Side-chain swaps in a minibinder against a HipA N-terminal subdomain 1 domain-containing protein

The binder covered a target surface made of helices and neighboring loops, where exposed hydrophobic side chains lay among several arginines. The target was a HipA N-terminal subdomain 1 domain-containing protein from Kosmotogaceae, possibly a single domain of it, and the binder was an 82-residue minibinder. All structures and changes in binding described here were computed, and none was measured.

Target sequence: MRKAVLYYRAEPDRKIPIGFLVFDGKHYSFEYDETALKNSETSSLIDILPFSRQTVTYSNKLFPFFSRRLPDKKRRDYHTILDRFGIRNNAELELLFVNNGRLPTDNFEITEIR

Starting binder sequence: SQTYLLQFRLRLKGLSPSERRKRIKFTIMYLEDILEELEDDEDTTPEAIQQLREAIEFLKKNEGSDLDEIDFELEYEDDDDQ

The two are predicted to dock like this:
């Protein structure tokens, strides 16, 4: 089982937990942090995210919110990228965690819980 | 049609040299994937493609630099393109 926290980086030195991504070996699930649902600062962020506020959201595939942060699988150098980061298995999750799921265009980051 | 703005801010202050390189490499890959999509889109102007290529080249040349922050604003479409 692999677990991660989605954070929003509100300030350079302050990140706010938003929700939890879990992979059980077959399915992905996402649910919001209880405090984030009640917090006015994060409520508007949650309104634009593609996950249910009331229930756990499930998928057979990594959710597009996360997968869009990864190098495209169609790249000619995709396997070279995996080799450079020492990735042997679970390429999507490992690529997601190696750069904490960062995009230059937003302030979300993802941290694995071990 | 609406102006498209590709806008990013890369905050590098306080990162180790290895973390800095990793952040820049992932940003380069992100932009390269966008460039591939735009090159296949007949509605994309040559100017937008050239600006994106220049941004990628800048990042590659500055991968080892000490910059604390890299800001880009890239307008994909202009209101006057109508």
């Amino acid at each position: 089982m692999r677990k991660a926290v989605l954070y929003y980086r509100a300030e350079p030195d302050r990140k706010i937990p938003i929700g939890f991504l879990v992979f059980d070996g077959k399915h992905y699930s996402f649910e919001y942090d209880e405090t984030a649902l009640k917090n006015s600062e994060t409520s508007s962020l949650i309104d634009i995210l593609p996950f249910s506020r009331q229930t756990v959201t499930y998928s057979n595939k990594l959710f597009p919110f996360f997968s869009r942060r990864l190098p495209d699988k169609k790249r000619r150098d995709y396997h070279t990228i995996l080799d450079r980061f020492g990735i042997r298995n679970n390429a999507e999750l490992e690529l997601l965690f190696v750069n904490n799921g960062r995009l230059p265009t937003d302030n979300f980051e993802i941290t694995e819980i071990r | 049609s609406q102006t498209y703005l590709l806008q990013f801010r890369l905050r590098l202050k306080g990162l180790s040299p290895s973390e800095r390189r990793k952040r820049i490499k992932f940003t380069i890959m992100y932009l390269e994937d966008i460039l591939e999509e735009l090159e296949d889109d007949e509605d994309t102007t040559p100017e937008a493609i050239q600006q994106l290529r220049e941004a990628i080249e800048f990042l590659k040349k500055n991968e080892g630099s000490d910059l604390d922050e890299i800001d880009f604003e890239l307008e994909y479409e202009d209101d006057d393109d109508q």

The binder's first helix supplied most of the starting interface. Its Lys22, Phe26 and Met29 lay across a hydrophobic patch formed by target Pro71, Ile81, Phe85 and Val98, while its Glu32 and Asp33 formed salt bridges with target Arg75. Binder Arg23, Thr27 and Tyr30, with Phe8 from the first strand, met the target loop running from Arg102 to Thr105. Every swap was made in the binder, and each trial was built on and compared with the running best.

Trial 1. For phenylalanine 8 to isoleucine, arginine 11 to proline and glutamate 42 to proline, the predicted effect on binding was favorable. In the first strand, Phe8 had packed against target Pro104 and Thr105, whereas Ile8 kept only Pro104. Pro11 grazed target Arg102, and loop position 42 made no lasting contact. Elsewhere, binder Leu6 settled against target Thr105 and binder Arg23 gained hydrogen bonds to target Asn99. Isoleucine suits strands and proline stiffens a chain, so the binder may have been better seated, though no swap could be credited alone. All three were carried forward.

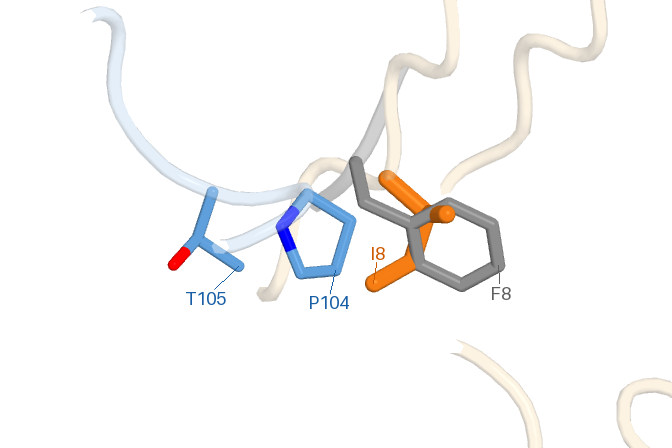
Phenylalanine 8 to isoleucine beside target Pro104 and Thr105, with the old side chain gray, the new one orange and target residues blue. Only one of the repeated predictions is pictured each time, with dashes for its possible hydrogen bonds; the description keeps to bonds found in a majority of the models.

Trial 2. When arginine 23 to tyrosine and threonine 27 to tyrosine were introduced into the running best, predicted binding declined sharply. Arg23 had hydrogen-bonded to target Asn99, including its backbone, and to Asn100. Tyr23 kept the Asn100 bond but only packed against Asn99 and Arg102. Tyr27 extended the threonine's contact with target Pro104 to Arg102 and Leu103. Two bulky rings on one helix face may have disturbed the fit, with the added packing a poor exchange for the Asn99 bonds. Neither was kept.

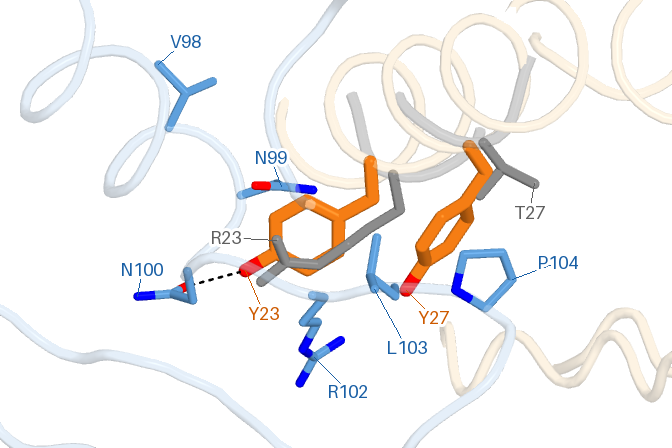
Arginine 23 to tyrosine and threonine 27 to tyrosine, with target Asn99, Asn100, Arg102 and Pro104.

Trial 3. The form of the binder with leucine 6 to valine and arginine 23 to glutamine was predicted to grip the target about as tightly. The shorter Val6 only brushed target Thr105. Gln23 lost the bond to target Asn100 but kept the one to the Asn99 backbone, and it no longer placed a positive charge beside target Arg102. Those effects may have balanced, suggesting that position 23 needed a well-placed hydrogen-bond donor more than a charge. The running best was unchanged.

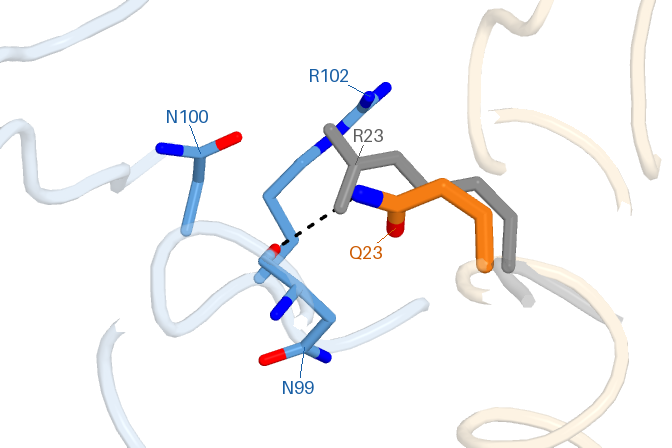
Arginine 23 to glutamine, with target Asn99, Asn100 and Arg102.

Trial 4. Put simply, lysine 22 to asparagine with tyrosine 76 to phenylalanine made the modelled binder stick to the target more tightly. Asn22 gave up the lysine's packing against target Phe85 and Val98 but preserved its hydrogen bond to the Val98 backbone. Position 76, in the second strand, stayed clear of the target. Binder Leu10 now touched target Pro104, and binder Arg23 engaged Asn99 more fully. Shedding a positive charge near an arginine-rich surface may have helped, but the swaps were not separated. Both entered the running best.

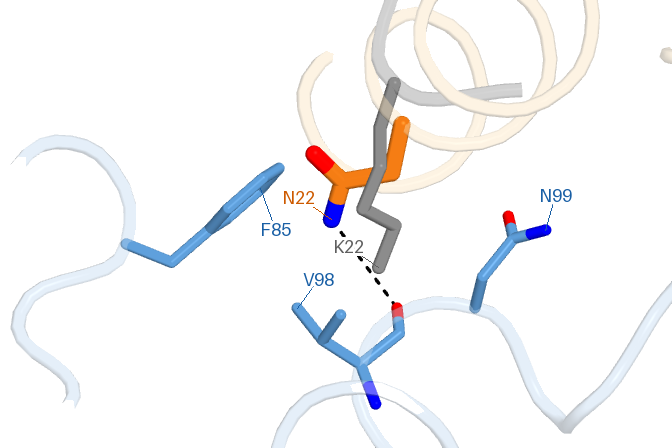
Lysine 22 to asparagine, with target Phe85, Val98 and Asn99.

Trial 5. In the presence of leucine 6 to serine, arginine 9 to methionine and tyrosine 30 to serine, predicted binding appeared greatly diminished. The complex could not be modelled reliably, so only the old contacts offered clues. Tyr30 had covered target Leu103, Pro104 and Thr105, Leu6 had touched Thr105, and binder Arg9 had made a backbone-to-backbone hydrogen bond with Pro104. The small, polar serines probably stripped hydrophobic cover from this loop. The variant was dropped.

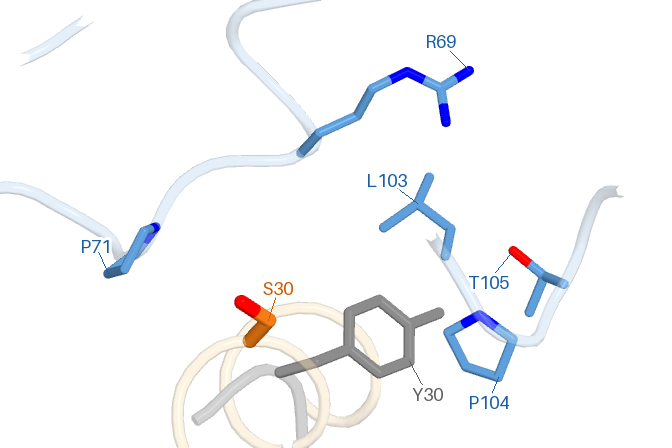
Tyrosine 30 to serine, with target Pro71, Leu103, Pro104 and Thr105.

Trial 6. With asparagine 22 to histidine, arginine 23 to alanine and glutamate 32 to aspartate, the binder's predicted hold on the target loosened. His22 kept the bond to the target Val98 backbone and added packing against Phe85, while Asp32 retained the salt bridge to target Arg75. Ala23 bonded to target Asn99 through its own backbone only, losing everything the arginine side chain had done at Asn99, Asn100 and Arg102. That loss was the likeliest cause, and none of the swaps was retained.

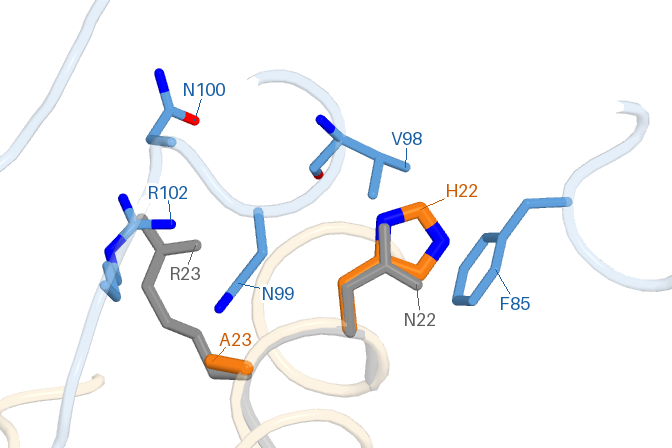
Arginine 23 to alanine and asparagine 22 to histidine, with target Phe85, Val98, Asn99, Asn100 and Arg102.

Trial 7. For proline 11 to aspartate and aspartate 81 to serine, the computed effect on binding was essentially null. Asp11 grazed target Pro12 instead of Arg102, and binder loop position 81 stayed off the interface. The hydrogen bonds from binder Asn22 to target Val98 and from binder Arg23 to target Asn100 disappeared without evident cost, so neither seemed indispensable. The running best stood.

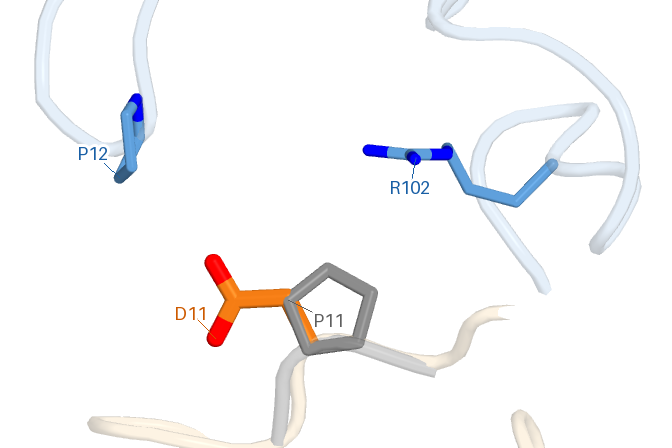
Proline 11 to aspartate, with target Pro12 and Arg102.

Trial 8. When methionine 29 to phenylalanine, tyrosine 30 to phenylalanine and glycine 64 to tyrosine were introduced, predicted binding held steady. Phe29 still packed against target Pro71 and Ile81, trading the methionine's packing on Arg75 for Phe85, so the hydrophobic patch apparently had room for a ring. Phe30 covered target Leu103 to Thr105 as tyrosine had, and Tyr64, in a loop, made no lasting contact. The swaps were not adopted.

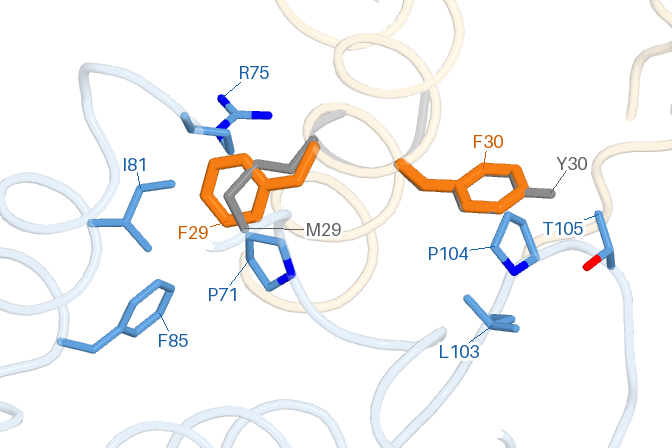
Methionine 29 and tyrosine 30 each to phenylalanine, with target Pro71, Ile81, Phe85 and Leu103 to Thr105.

Trial 9. The form carrying lysine 25 to isoleucine, methionine 29 to phenylalanine and tyrosine 30 to phenylalanine was expected to grip the target about as tightly. Lys25 had sat near the like charge of target Arg84, and Ile25 packed against that residue instead. Phe29 lay on target Pro71 and Ile81, and Phe30 preserved the tyrosine's contacts. Removing the apparent repulsion brought no net gain, perhaps because flexible, exposed charges can avoid each other. Nothing was carried forward.

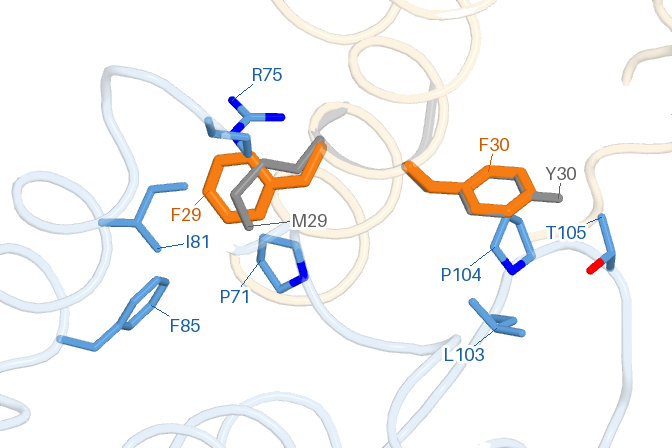
Methionine 29 and tyrosine 30 each to phenylalanine, with target Pro71, Arg75, Ile81 and Leu103 to Thr105.

Trial 10. In short, lysine 25 to isoleucine with methionine 29 to phenylalanine left the modelled binder sticking to the target much as before. Ile25 again rested on target Arg84, and Phe29 on Pro71, Ile81 and Phe85. Binder Glu63 gained a salt bridge to Arg84, while binder Asp33 lost its packing against target Arg75. This variant differed from the previous one only in retaining Tyr30, implying that the hydroxyl mattered little. The running best remained in place.

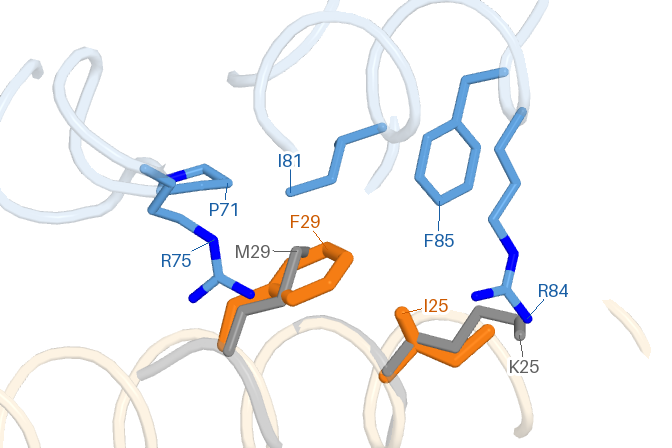
Methionine 29 to phenylalanine and lysine 25 to isoleucine, with target Pro71, Ile81, Arg84 and Phe85.

Trial 11. In the presence of methionine 29 to phenylalanine, tyrosine 30 to phenylalanine and alanine 48 to valine, computed binding appeared unaffected. Both rings took up their familiar packing, and Val48, in the second helix, did not engage the target. Position 29 lost its backbone hydrogen bond to target Arg75, which suggested that this bond was dispensable when hydrophobic contact was maintained. The variant was set aside.

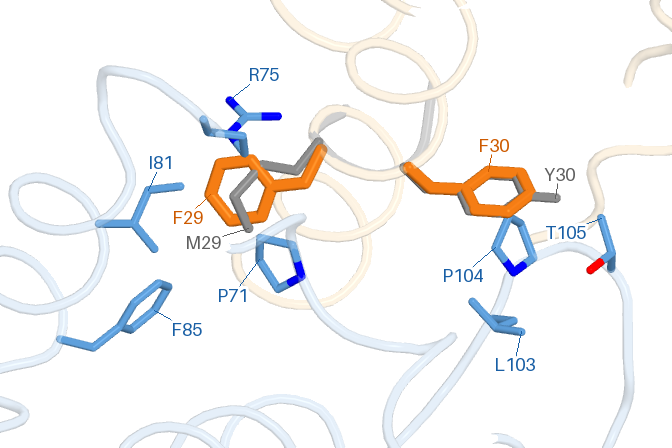
Methionine 29 and tyrosine 30 each to phenylalanine, with target Arg75, Ile81, Phe85 and Pro104.

Trial 12. With glutamine 2 to asparagine, tyrosine 30 to phenylalanine and lysine 61 to asparagine, the predicted hold on the target was essentially unchanged. Positions 2 and 61 lay off the interface before and after. Phe30 reproduced the packing against target Leu103, Pro104 and Thr105, again pointing to the ring as the useful part of the tyrosine. These swaps were not kept.

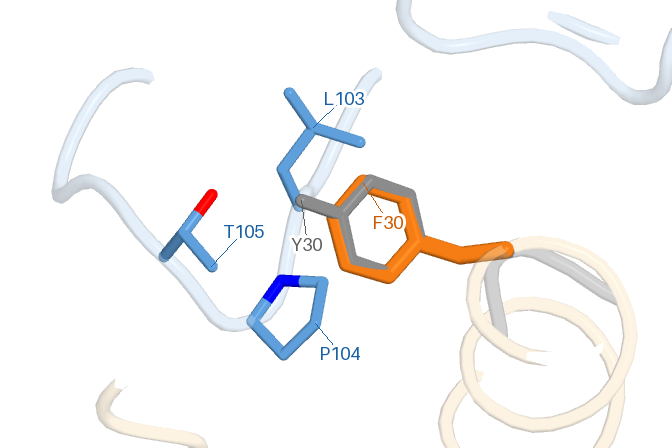
Tyrosine 30 to phenylalanine, with target Leu103, Pro104 and Thr105.

Trial 13. For leucine 6 to phenylalanine, leucine 10 to histidine and aspartate 33 to glutamate, the predicted effect on binding was unfavorable. Phe6 lost the leucine's contact with target Thr105, although His10 kept Pro104 and added a hydrogen bond to target Arg102. Glu33 preserved the salt bridge to target Arg75 and the bond to the Asp72 backbone, but its longer side chain brought negative charge close to that of Asp72. Either this repulsion or the lost strand contact could have been responsible. The variant was discarded.

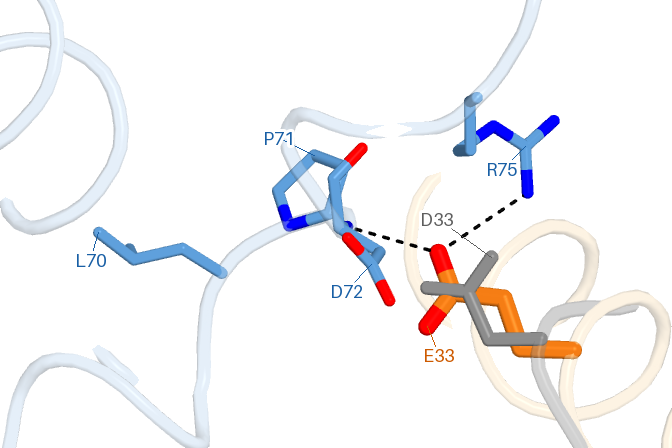
Aspartate 33 to glutamate, with target Pro71, Asp72 and Arg75.

Trial 14. When glutamine 7 to leucine, glutamate 32 to tyrosine and aspartate 33 to tyrosine were introduced, predicted binding declined steeply. No trustworthy bound arrangement emerged. Gln7 had only skimmed target Pro104 and Thr105, whereas both acids had paired with target Arg75, and Asp33 had also bonded to the Asp72 backbone. Uncharged, bulky tyrosines could not form those salt bridges, which was the more plausible explanation. None was adopted.

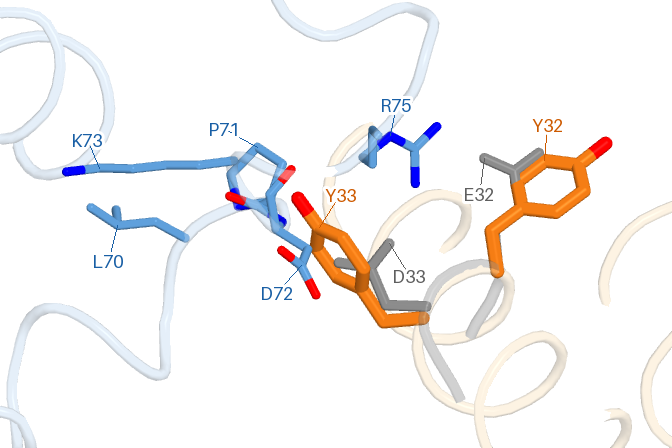
Aspartate 33 and glutamate 32 each to tyrosine, laid onto the earlier design's pose, with target Asp72, Lys73 and Arg75.

Trial 15. The form with leucine 6 to asparagine, glutamine 7 to valine and methionine 29 to isoleucine was predicted to grip the target less tightly. Asn6 lost target Thr105, and Val7 remained marginal. Ile29 kept the methionine's packing partners but not the backbone bond to target Arg75, a loss tolerated in trial 11. Binder Arg23 also lost its bonds to the target Asn99 backbone and to Asn100. A polar residue at position 6, or a branched one less suited to the helix at 29, may have shifted the binder. The running best was retained.

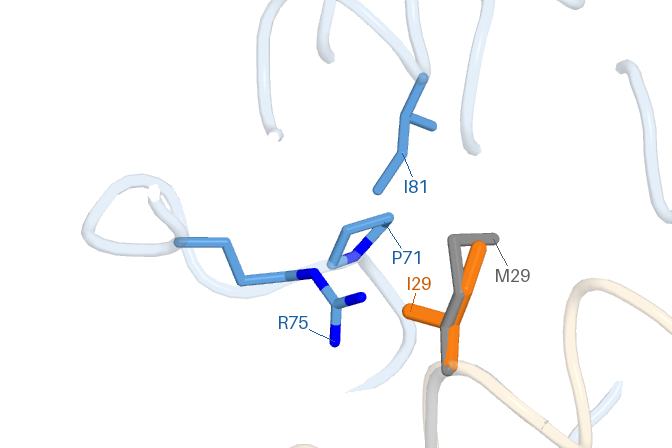
Methionine 29 to isoleucine, with target Pro71, Arg75 and Ile81.

Trial 16. Put simply, leucine 10 to proline, arginine 23 to lysine and tyrosine 30 to phenylalanine made the modelled binder stick far less tightly. Phe30 kept its usual contacts and had been tolerated before. Lys23 retained the positive charge beside target Arg102 but lost the arginine side chain's hydrogen bonds to Asn99 and Asn100. Pro10 still touched target Pro104, yet proline lacks a backbone NH and may have distorted the strand. These two swaps were the likelier causes, and the variant was dropped.

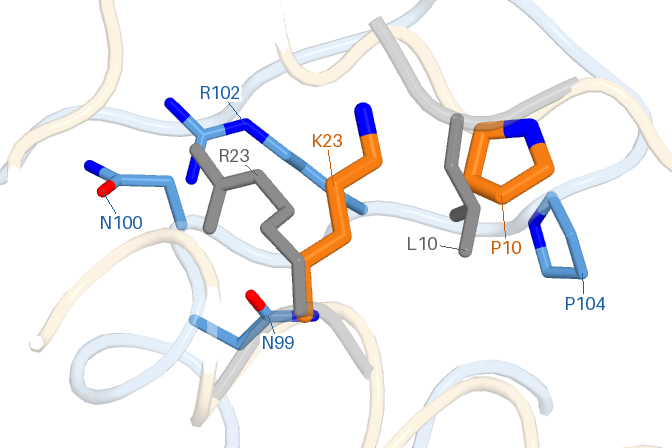
Arginine 23 to lysine and leucine 10 to proline, with target Asn99, Asn100, Arg102 and Pro104.

Trial 17. In the presence of proline 11 to arginine, tyrosine 30 to glutamate and aspartate 33 to alanine, computed binding appeared severely diminished. The binder could not be placed with confidence. Arg11 merely restored the starting residue at the interface's edge. Glu30, however, put a charge where a ring had covered target Leu103 and Pro104, and Ala33 could not make the aspartate's polar bonds to target Asp72 and Arg75. Either change might have sufficed, and nothing was kept.

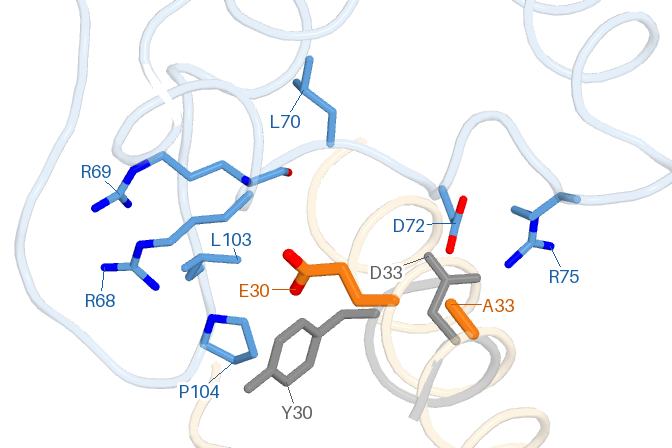
Tyrosine 30 to glutamate and aspartate 33 to alanine, laid onto the earlier design's pose, with target Asp72, Arg75, Leu103 and Pro104.

Trial 18. With arginine 23 to glutamine, phenylalanine 26 to arginine and aspartate 33 to glutamine, the predicted hold on the target loosened drastically. Again no dependable model of the complex resulted. Gln23 had been tolerated in trial 3, which directed suspicion to the other swaps. Phe26 had nestled among target Pro71, Phe85, Val98 and Asn99, a largely nonpolar site ill suited to arginine, and Gln33 lacked the charge to pair with target Arg75. The running best was unchanged.

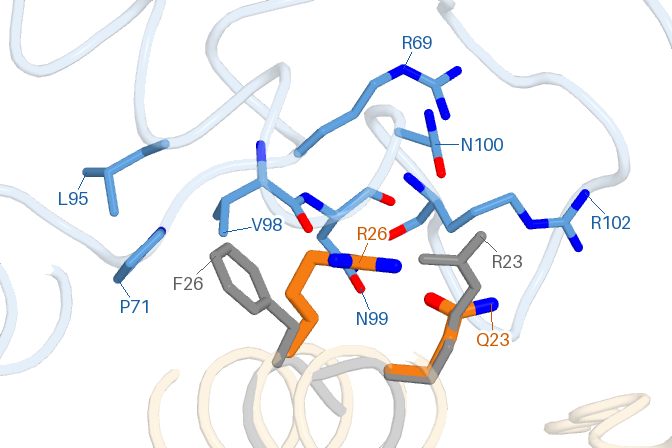
Phenylalanine 26 to arginine and arginine 23 to glutamine, laid onto the earlier design's pose, with target Pro71, Val98, Asn99 and Arg102.

The best design overall came from trial 4. It carried phenylalanine 8 to isoleucine, arginine 11 to proline, lysine 22 to asparagine, glutamate 42 to proline and tyrosine 76 to phenylalanine. It was predicted to bind better than the starting design, and its interface was modelled with confidence.

Final binder sequence: SQTYLLQIRLPLKGLSPSERRNRIKFTIMYLEDILEELEDDPDTTPEAIQQLREAIEFLKKNEGSDLDEIDFELEFEDDDDQ

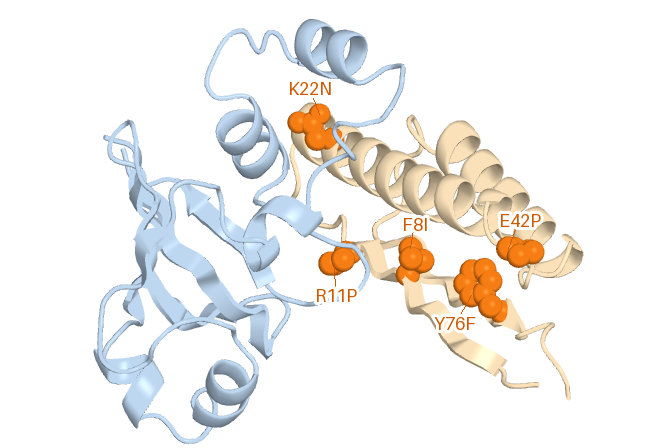
The whole final complex, with the target pale blue, the binder pale orange and side chains that differ from the start as orange spheres.

Taken together, the predictions favored a helix with a hydrophobic center and polar anchors on either side, although swaps always came in groups and single-position preferences were inferred. The center comprised binder Phe26 and a methionine or phenylalanine at 29, against target Pro71, Ile81, Phe85 and Val98, plus either aromatic ring tried at 30, over target Leu103 to Thr105. On one side, target Arg75 was best met by an acid at binder position 32 and the short aspartate at 33. On the other, target Asn99 favored a side chain at 23 able to hydrogen-bond to its backbone, arginine or glutamine, with asparagine at 22 beside target Val98. The first strand did best with aliphatic residues at 6, 8 and 10 along target Pro104 and Thr105, where the backbone of binder residue 9 also bonded. The predictions argued against charged or small polar residues at 26 and 30, removal of the acids facing Arg75, paired bulky rings at 23 and 27, and proline at 10.